# Side-chain replacements in a minibinder against a VPLPA-CTERM protein

The target was the VPLPA-CTERM protein sorting domain protein from Ruegeria atlantica.

Target sequence: MRLVAQMGMLGVAALIAWSNCATASTVRPCNVAAVQTTNTPADSAAGCYGIINQNGQPSSAEILVGLNGAAADAGIVDPLFWNSLGKIEEGNLTNANFTVRNDTNTATGVGQTSGLWSISSPVAGSIYAILMKGANDWGVWIPKTPGFFGTWDLSGQILTPNGKNTAGLSNLSVYVASPSPIPLPAAGWLLIGGIGGLVALGRRKRLARRT

Starting binder sequence: GRLSADSARFYNRFAREFLEEIEEEGLADNMSFDELNELWIREMREYERERRREERRERGERDDD

Predicted starting complex, target first:
């Protein structure tokens, strides 16, 4: 009774964490074949995250969960620092860092259900992530290295609200990462931060709260 | 990639706690994408160190390295 009763009360918090794990995060399994590199033969993504149904655009924090979730699915266990390479969407159909085209490479991929992608100036050894969104569905794919161009296909992944049809691509974003440096131990961080000024993250967090 | 069931549960718990912390502290409006990235990395490394220590204790090993 003693431990079971306490686990029952704390179990409400744990059940909330567990009960939301599978149902809140995805509405259907992501398929690594939705993003492929144009190797011979074509090679599926190393990992993916989603598919998430939500109204509007994901927040920066939700995007980070997606990026790191896809990387983890790809077997990348080291923490990553992600940088945005931008977004291609209606009203902004070109990007200096990557391309999103239709199947024949004659027009934009925006509004299409499949097409082509390429990284314009790829960095060998970097990890790339592709976030695709259509209607209210989105997911993230990690193309298998060393591929820097290939195909995307929303079939069975990004659907219209009725679930019957493939949605057209609303936007595609690309992110790039490399493994983060191993940080100093927590005690070392406090010593260095105290002497050389505050770590930018911790200082900004405290200053933001004061204002 | 294929996560073990234990690794997937760990990741999902960490991700949920990260999002809850952002909401509870009201950080979404006050942190850039880069600052959120740095927070994720710091918190992930702390969670991984704690998990390794707990596993050693469960096996009876001491963390004296």
């Amino acid at each position: 009774m003693r431990l079971v009763a306490q686990m029952g009360m704390l179990g409400v918090a744990a059940l909330i964490a567990w009960s939301n794990c599978a149902t809140a995060s995805t509405v259907r399994p992501c398929n690594v074949a939705a993003v492929q590199t144009t190797n011979t033969p074509a090679d599926s993504a190393a990992g993916c995250y989603g598919i998430i149904n939500q109204n509007g655009q994901p927040s920066s924090a939700e995007i980070l969960v997606g990026l790191n979730g896809a990387a983890a699915d790809a077997g990348i266990v080291d923490p990553l620092f992600w940088n945005s390479l931008g977004k291609i969407e209606e009203g902004n159909l070109t990007n200096a860092n990557f391309t999103v085209r239709n199947d024949t490479n004659t027009a934009t991929g925006v509004g299409q259900t499949s097409g082509l992608w390429s990284i314009s100036s790829p960095v060998a050894g970097s990890i790339y992530a592709i976030l695709m969104k259509g209607a209210n569905d989105w997911g993230v794919w990690i193309p298998k290295t060393p591929g820097f161009f290939g195909t995307w296909d929303l079939s069975g992944q990004i659907l219209t609200p009725n679930g019957k049809n493939t949605a057209g691509l609303s936007n595609l974003s690309v992110y790039v990462a490399s493994p983060s440096p191993i940080p100093l131990p927590a005690a070392g961080w406090l010593l260095i931060g105290g002497i050389g000024g505050l770590v930018a993250l911790g200082r900004r967090k405290r200053l933001a709260r004061r204002t | 990639g294929r996560l073990s069931a234990d690794s997937a549960r760990f990741y999902n718990r960490f991700a949920r706690e990260f999002l809850e912390e952002i909401e509870e502290e009201g950080l979404a409006d006050n942190m850039s994408f880069d600052e959120l990235n740095e927070l994720w990395i710091r918190e992930m490394r702390e969670y991984e160190r704690e998990r390794r220590r707990e596993e050693r204790r469960e096996r009876g090993e001491r963390d004296d390295d």

Nothing was measured in the laboratory: every structure and outcome here was computed.

1. Following Asn30Ile/Met31Ile/Ile41Val, the complex showed weaker predicted binding, and the starting binder remained the working design. Binder loop positions 30 and 31 made no lasting contact before or after. In helix 2, Ile41 had rested on target Pro79, Leu80 and Phe81, whereas the shorter valine reached only Pro79. That lost hydrophobic contact was a plausible cause, although it was not tested alone.

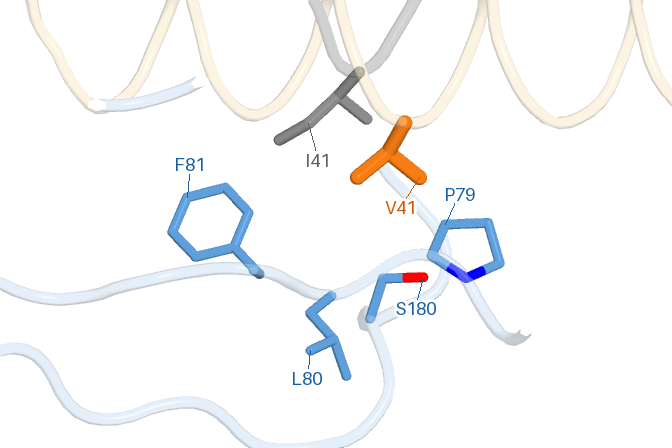
Ile41Val beside target Pro79, Leu80, Phe81 and Ser180, with the old side chain gray, the new one orange and target residues blue. In every panel, a dashed line is a polar contact in that particular model; the text goes by what most predictions agree on, which may be fewer bonds.

2. Binding was evaluated for Asn37Met, which hurt it badly in the prediction. Asn37, in helix 2, had touched target Phe81 and Trp82 and hydrogen-bonded to the Trp82 backbone. The mutant could not be placed reliably, so its contacts were unknown, but methionine lacks the amide that made this bond.

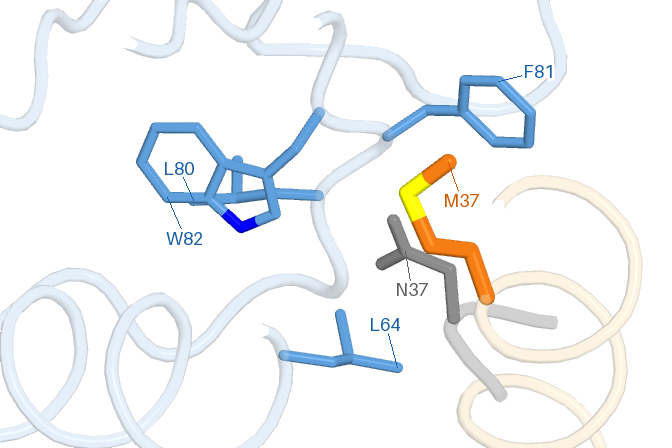
Asn37Met with target Leu64, Leu80, Phe81 and Trp82.

3. The Phe33Tyr/Arg45Tyr/Arg49Glu mutant, all in helix 2, looked like a step backward in modelled binding. Tyr33 kept the phenylalanine's contacts with target Ser60, Leu64, Trp82 and Tyr175 and added a hydrogen bond to the Trp82 backbone. Tyr45 met Pro79 but gave up the arginine's contact with Ile182 and bonds to the Ser180 and Pro181 backbone. Position 49 stayed unengaged. No single replacement could be blamed.

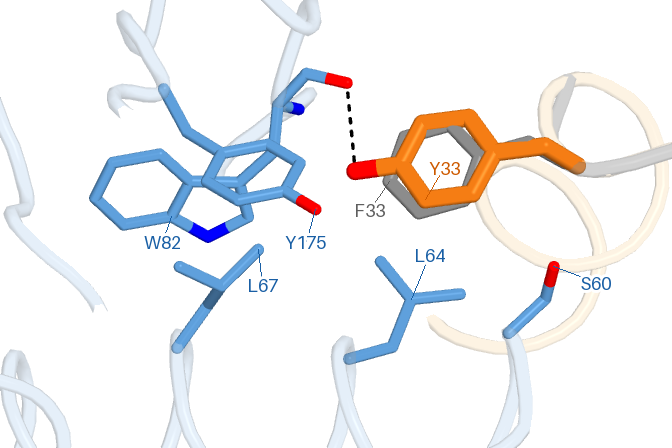
Phe33Tyr with target Ser60, Leu64, Leu67, Trp82 and Tyr175, the old binder overlaid on the new pose.

4. For Arg9Met, predicted binding was flat, and the replacement was not kept. Neither side chain at this helix 1 position held the target. Binder Arg45 lost its hydrogen bond to target Pro181, suggesting that this bond was dispensable.

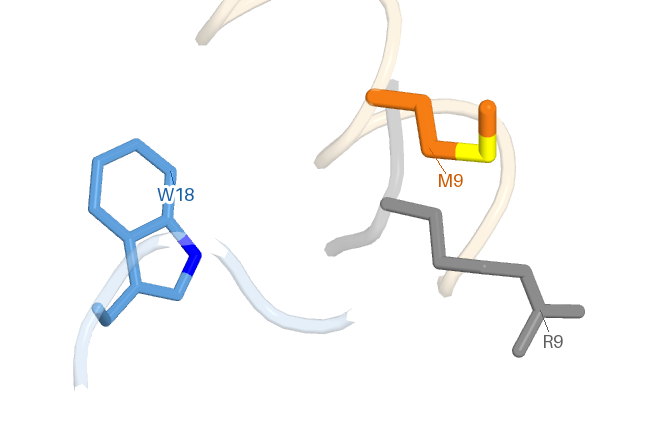
Arg9Met with target Trp18.

5. The computed consequence of Leu3Met/Asn12Arg/Ala28Glu was a gain in binding, and this mutant became the working design. Met3, in the N-terminal loop, lay against target Ala72 and Asp73 as leucine had. Arg12, in helix 1, lost the asparagine's faint contact with Cys21. Glu28, in the loop between the helices, hydrogen-bonded to the Ser60 backbone, which alanine's side chain cannot do. As the binder resettled, its Arg2 formed a salt bridge with target Asp73 and its Asn37 reached Leu64. These additions may have helped, but the three replacements shared the credit.

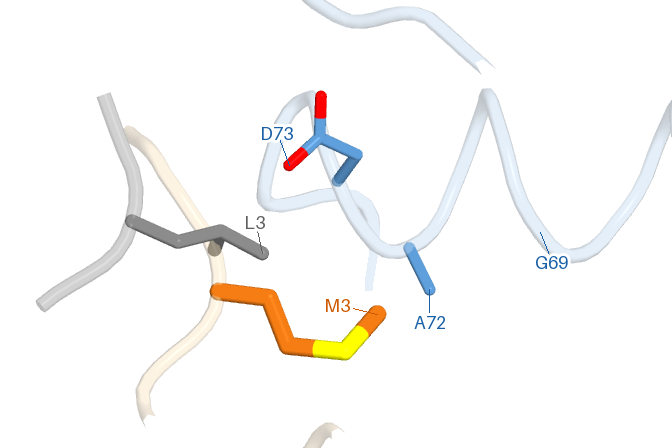
Leu3Met with target Gly69, Ala72 and Asp73.

6. Following Ala15Val, modelled binding was impaired. Both residues at this helix 1 position touched target Val65, but the binder moved, and its first three residues lost contacts with Asp73 and Gly75. The branched valine probably needed more room than this close approach allowed.

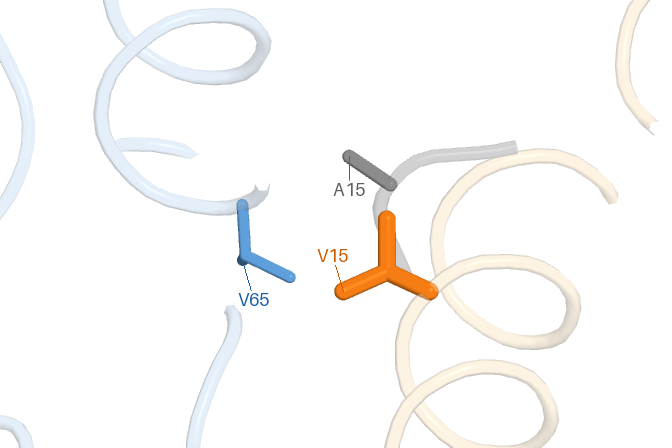
Ala15Val with target Val65.

7. Glu17Arg neither helped nor hurt predicted binding and was set aside. This helix 1 position had no persistent target partner with either charge, which probably explained the indifference.

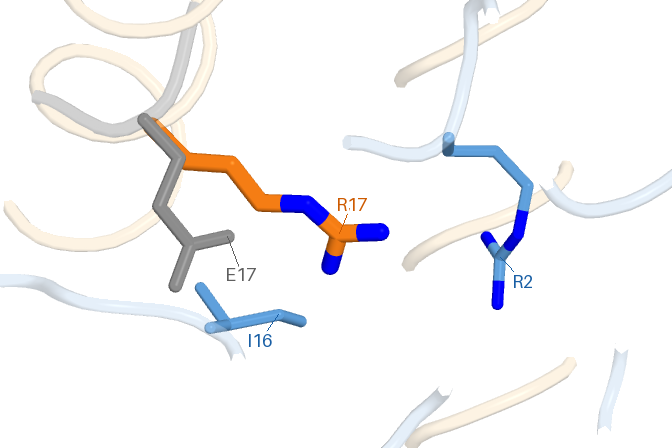
Glu17Arg with target Arg2 and Ile16, the old binder overlaid on the new pose.

8. The Leu19Ala/Ile41Val/Glu46Asp mutant looked like a long step backward in the prediction. No trustworthy arrangement of the complex emerged. Leu19, in helix 1, had covered target Ala61, Glu62 and Val65, and Ile41 the Pro79–Phe81 loop, while Glu46 in helix 2 had been free. Trimming two hydrophobic contacts at once was the likely cause, though their shares were unknown.

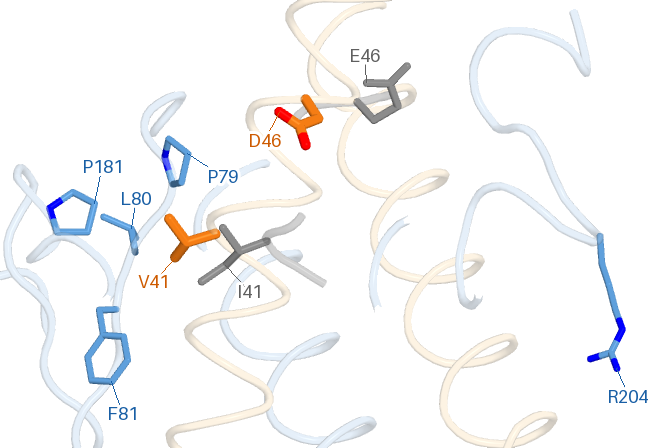
Ile41Val and Glu46Asp with target Pro79, Leu80, Phe81, Pro181 and Arg204.

9. For Glu25Gln/Asn37Asp/Glu43Gln, computed binding was down. The glutamines, one in each helix, lost only glancing contacts with target Arg210 and Arg203. Asn37 had by now been bonding to the backbones of both Leu80 and Trp82, and aspartate kept only the Trp82 bond, despite staying against Leu64 and Phe81. A carboxylate cannot donate a hydrogen bond as an amide can, which may have contributed.

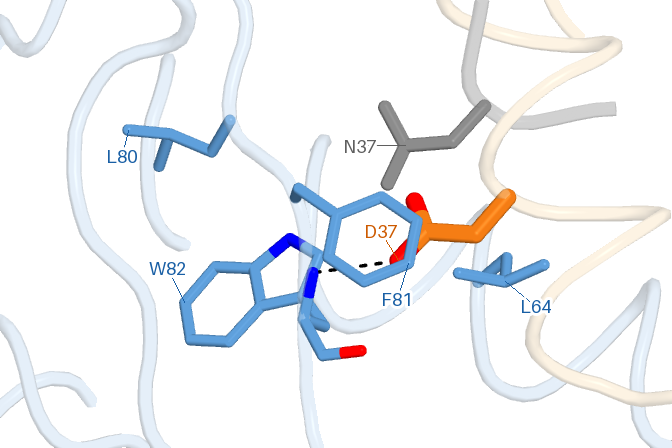
Asn37Asp with target Leu64, Leu80, Phe81 and Trp82.

10. Trp40Phe brought a gain in predicted binding and was carried into the working design. In helix 2, tryptophan had touched target Val65 and Asn68, and phenylalanine kept both while adding Leu64 and Pro79. The smaller ring apparently fitted better between the target's helix and loop. Binder Met3 also gained a backbone hydrogen bond to Asp73, Tyr11 reached Tyr49 and Glu28 reached Ser59, while Leu36 left Ser60.

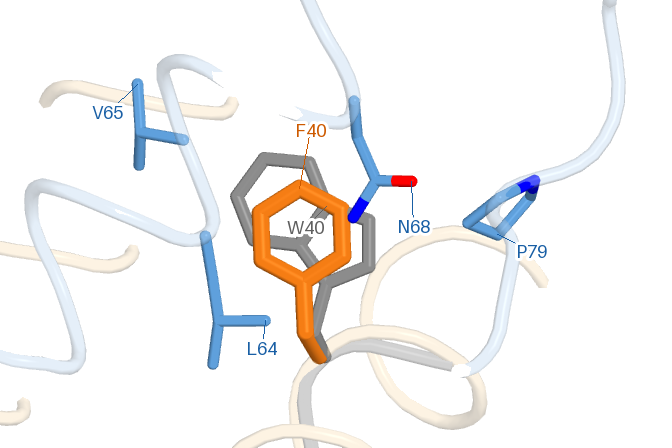
Trp40Phe with target Leu64, Val65, Asn68 and Pro79, the old binder overlaid on the new pose.

11. Following Asp34Phe, the complex showed poorer modelled binding. Both side chains at this helix 2 position touched target Phe81, so the ring found no new partner. The binder shifted toward Ile192, Gly196 and Val199, and its Glu28 lost contact with Ser59 and Ser60, an exchange that seemed unfavorable.

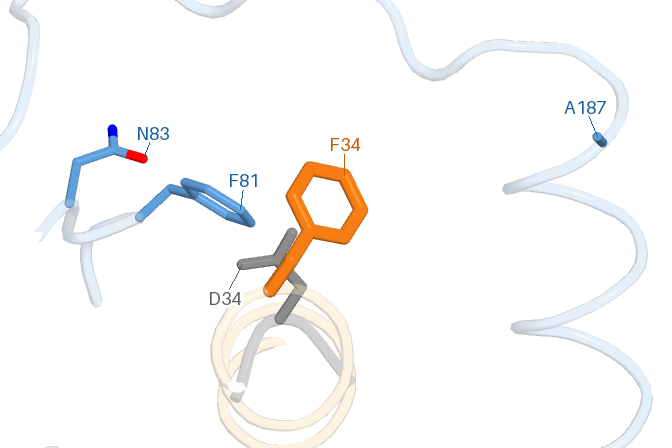
Asp34Phe with target Phe81, Asn83 and Ala187.

12. Binding was evaluated for Arg42Lys/Glu46Gln/Tyr47Ser, which made little predicted difference and was not retained. None of these helix 2 positions had been engaged, and only Lys42 now grazed the target, at Trp189 and Ile192. Binder Arg2 lost its salt bridge with target Asp73, while binder Glu48 moved away from the like-charged Asp78. These effects were either small or offsetting.

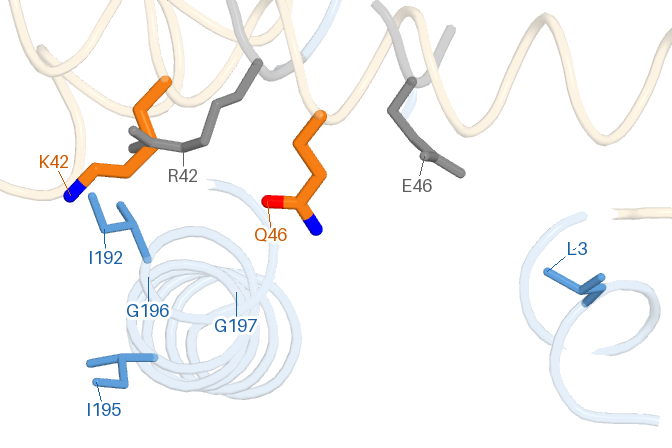
Arg42Lys and Glu46Gln with target Leu3, Ile192, Ile195, Gly196 and Gly197.

13. The Ile41Phe mutant looked like a severe setback for computed binding. Like valine earlier, phenylalanine kept target Pro79 but lost Leu80 and Phe81. With both a smaller and a larger side chain losing the same partners, the loop appeared to need isoleucine's particular shape.

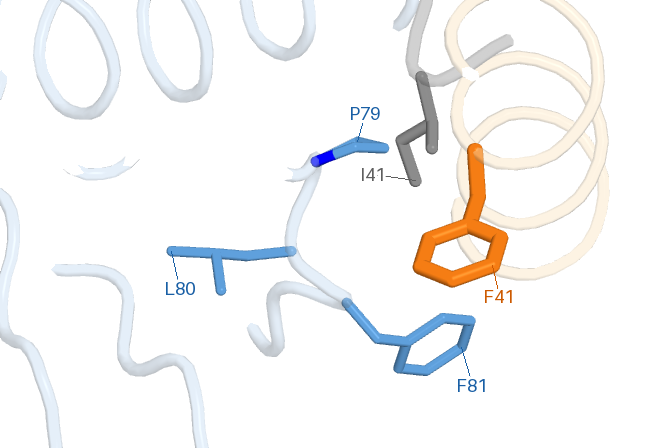
Ile41Phe with target Pro79, Leu80 and Phe81.

14. For Phe40Glu, predicted binding was sharply down. Glutamate still touched target Leu64 and hydrogen-bonded to Asn68, but it lost Val65 and Pro79, and binder Arg2 and Met3 lost contacts with Asp73. The new bond probably could not repay the cost of putting a charge in a largely hydrophobic site that had accepted both aromatic rings.

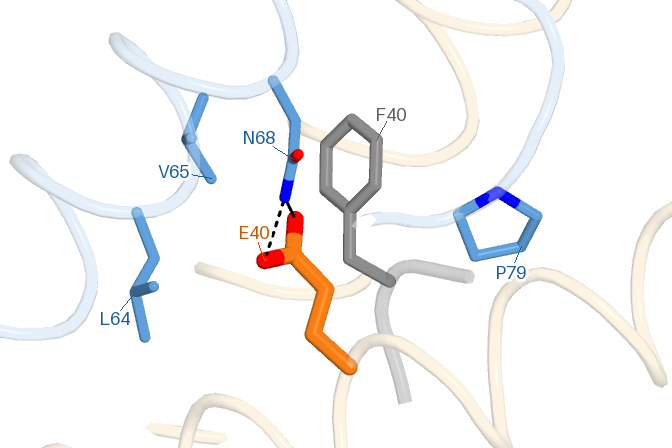
Phe40Glu with target Leu64, Val65, Asn68 and Pro79.

15. Arg62Asp produced no real difference in modelled binding and was not adopted. Neither residue in the binder's C-terminal tail engaged the target. Binder Glu48 again moved away from target Asp78, without evident benefit.

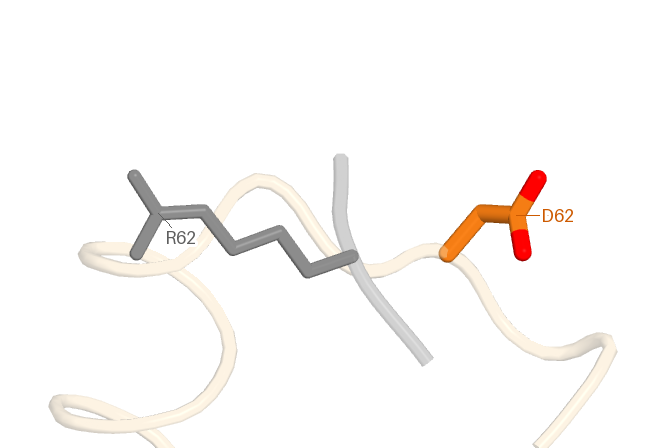
Arg62Asp, with the old binder overlaid on the new pose and no target residue near enough to draw.

16. Following Met44Val, predicted binding was greatly impaired. Both residues at this helix 2 position touched target Pro79, so the local contacts did not explain the size of the loss. However, binder Phe40 left Leu64 and Met3 lost its bond to Asp73. The long, flexible methionine may have supported the overall fit in a way that valine, branched and less suited to helices, could not.

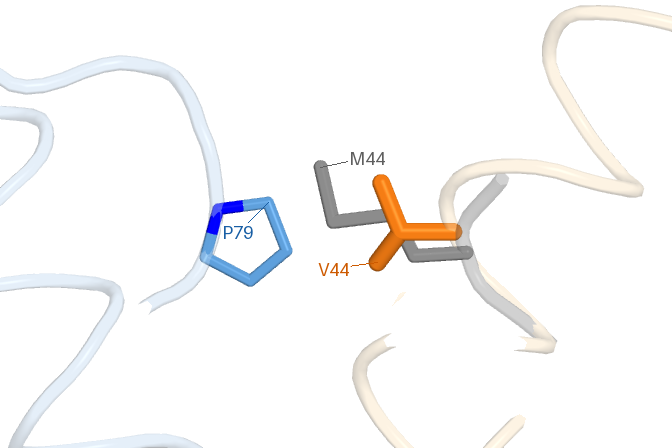
Met44Val with target Pro79, the old binder overlaid on the new pose.

The best design was mutant 10, carrying Leu3Met/Asn12Arg/Ala28Glu/Trp40Phe. Its interface was confidently modelled, and its predicted binding was far better than that of the starting binder.

Final binder sequence: GRMSADSARFYRRFAREFLEEIEEEGLEDNMSFDELNELFIREMREYERERRREERRERGERDDD

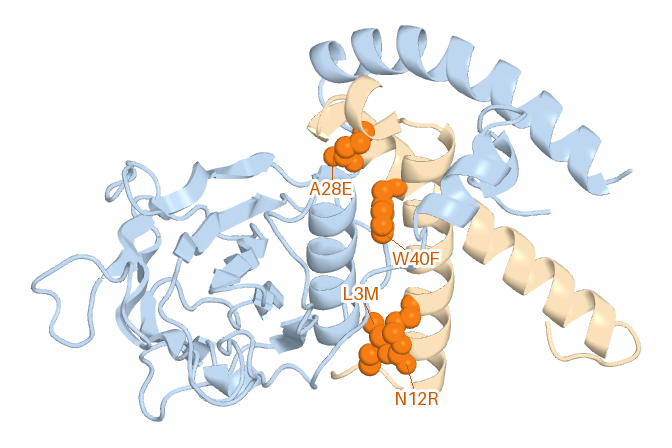
The final complex, with the target pale blue, the binder pale orange and side chains that differ from the start as orange spheres.

The predictions favored a binder that covered both the target's Ser60–Asp73 helix and its Pro79–Trp82 loop with closely sized side chains. Along the target helix, they preferred a small alanine at binder position 15. Leu19 lay against Ala61, Glu62 and Val65, although it was never replaced alone, and Tyr11, never varied, bonded to the Val65 and Gly69 backbone. Phe33 and Phe40 spanned helix and loop, with phenylalanine preferred to tryptophan at 40. Against the target loop, the predictions favored isoleucine at 41, methionine at 44 and the amide of Asn37 for backbone hydrogen bonding. At the edges, Met3 beside Asp73 and Glu28 beside Ser59–Ala61 belonged to a favorable combination, though neither was isolated.

The predictions argued against added bulk at 15, 34 or 41, a charge at 40, valine at 44 and methionine at 37. Shortening Leu19 or Ile41 and making position 37 acidic were also suspect, but were tried only in combinations. Replacements at the largely unengaged positions 9, 17, 42, 46, 47 and 62 offered no predicted advantage.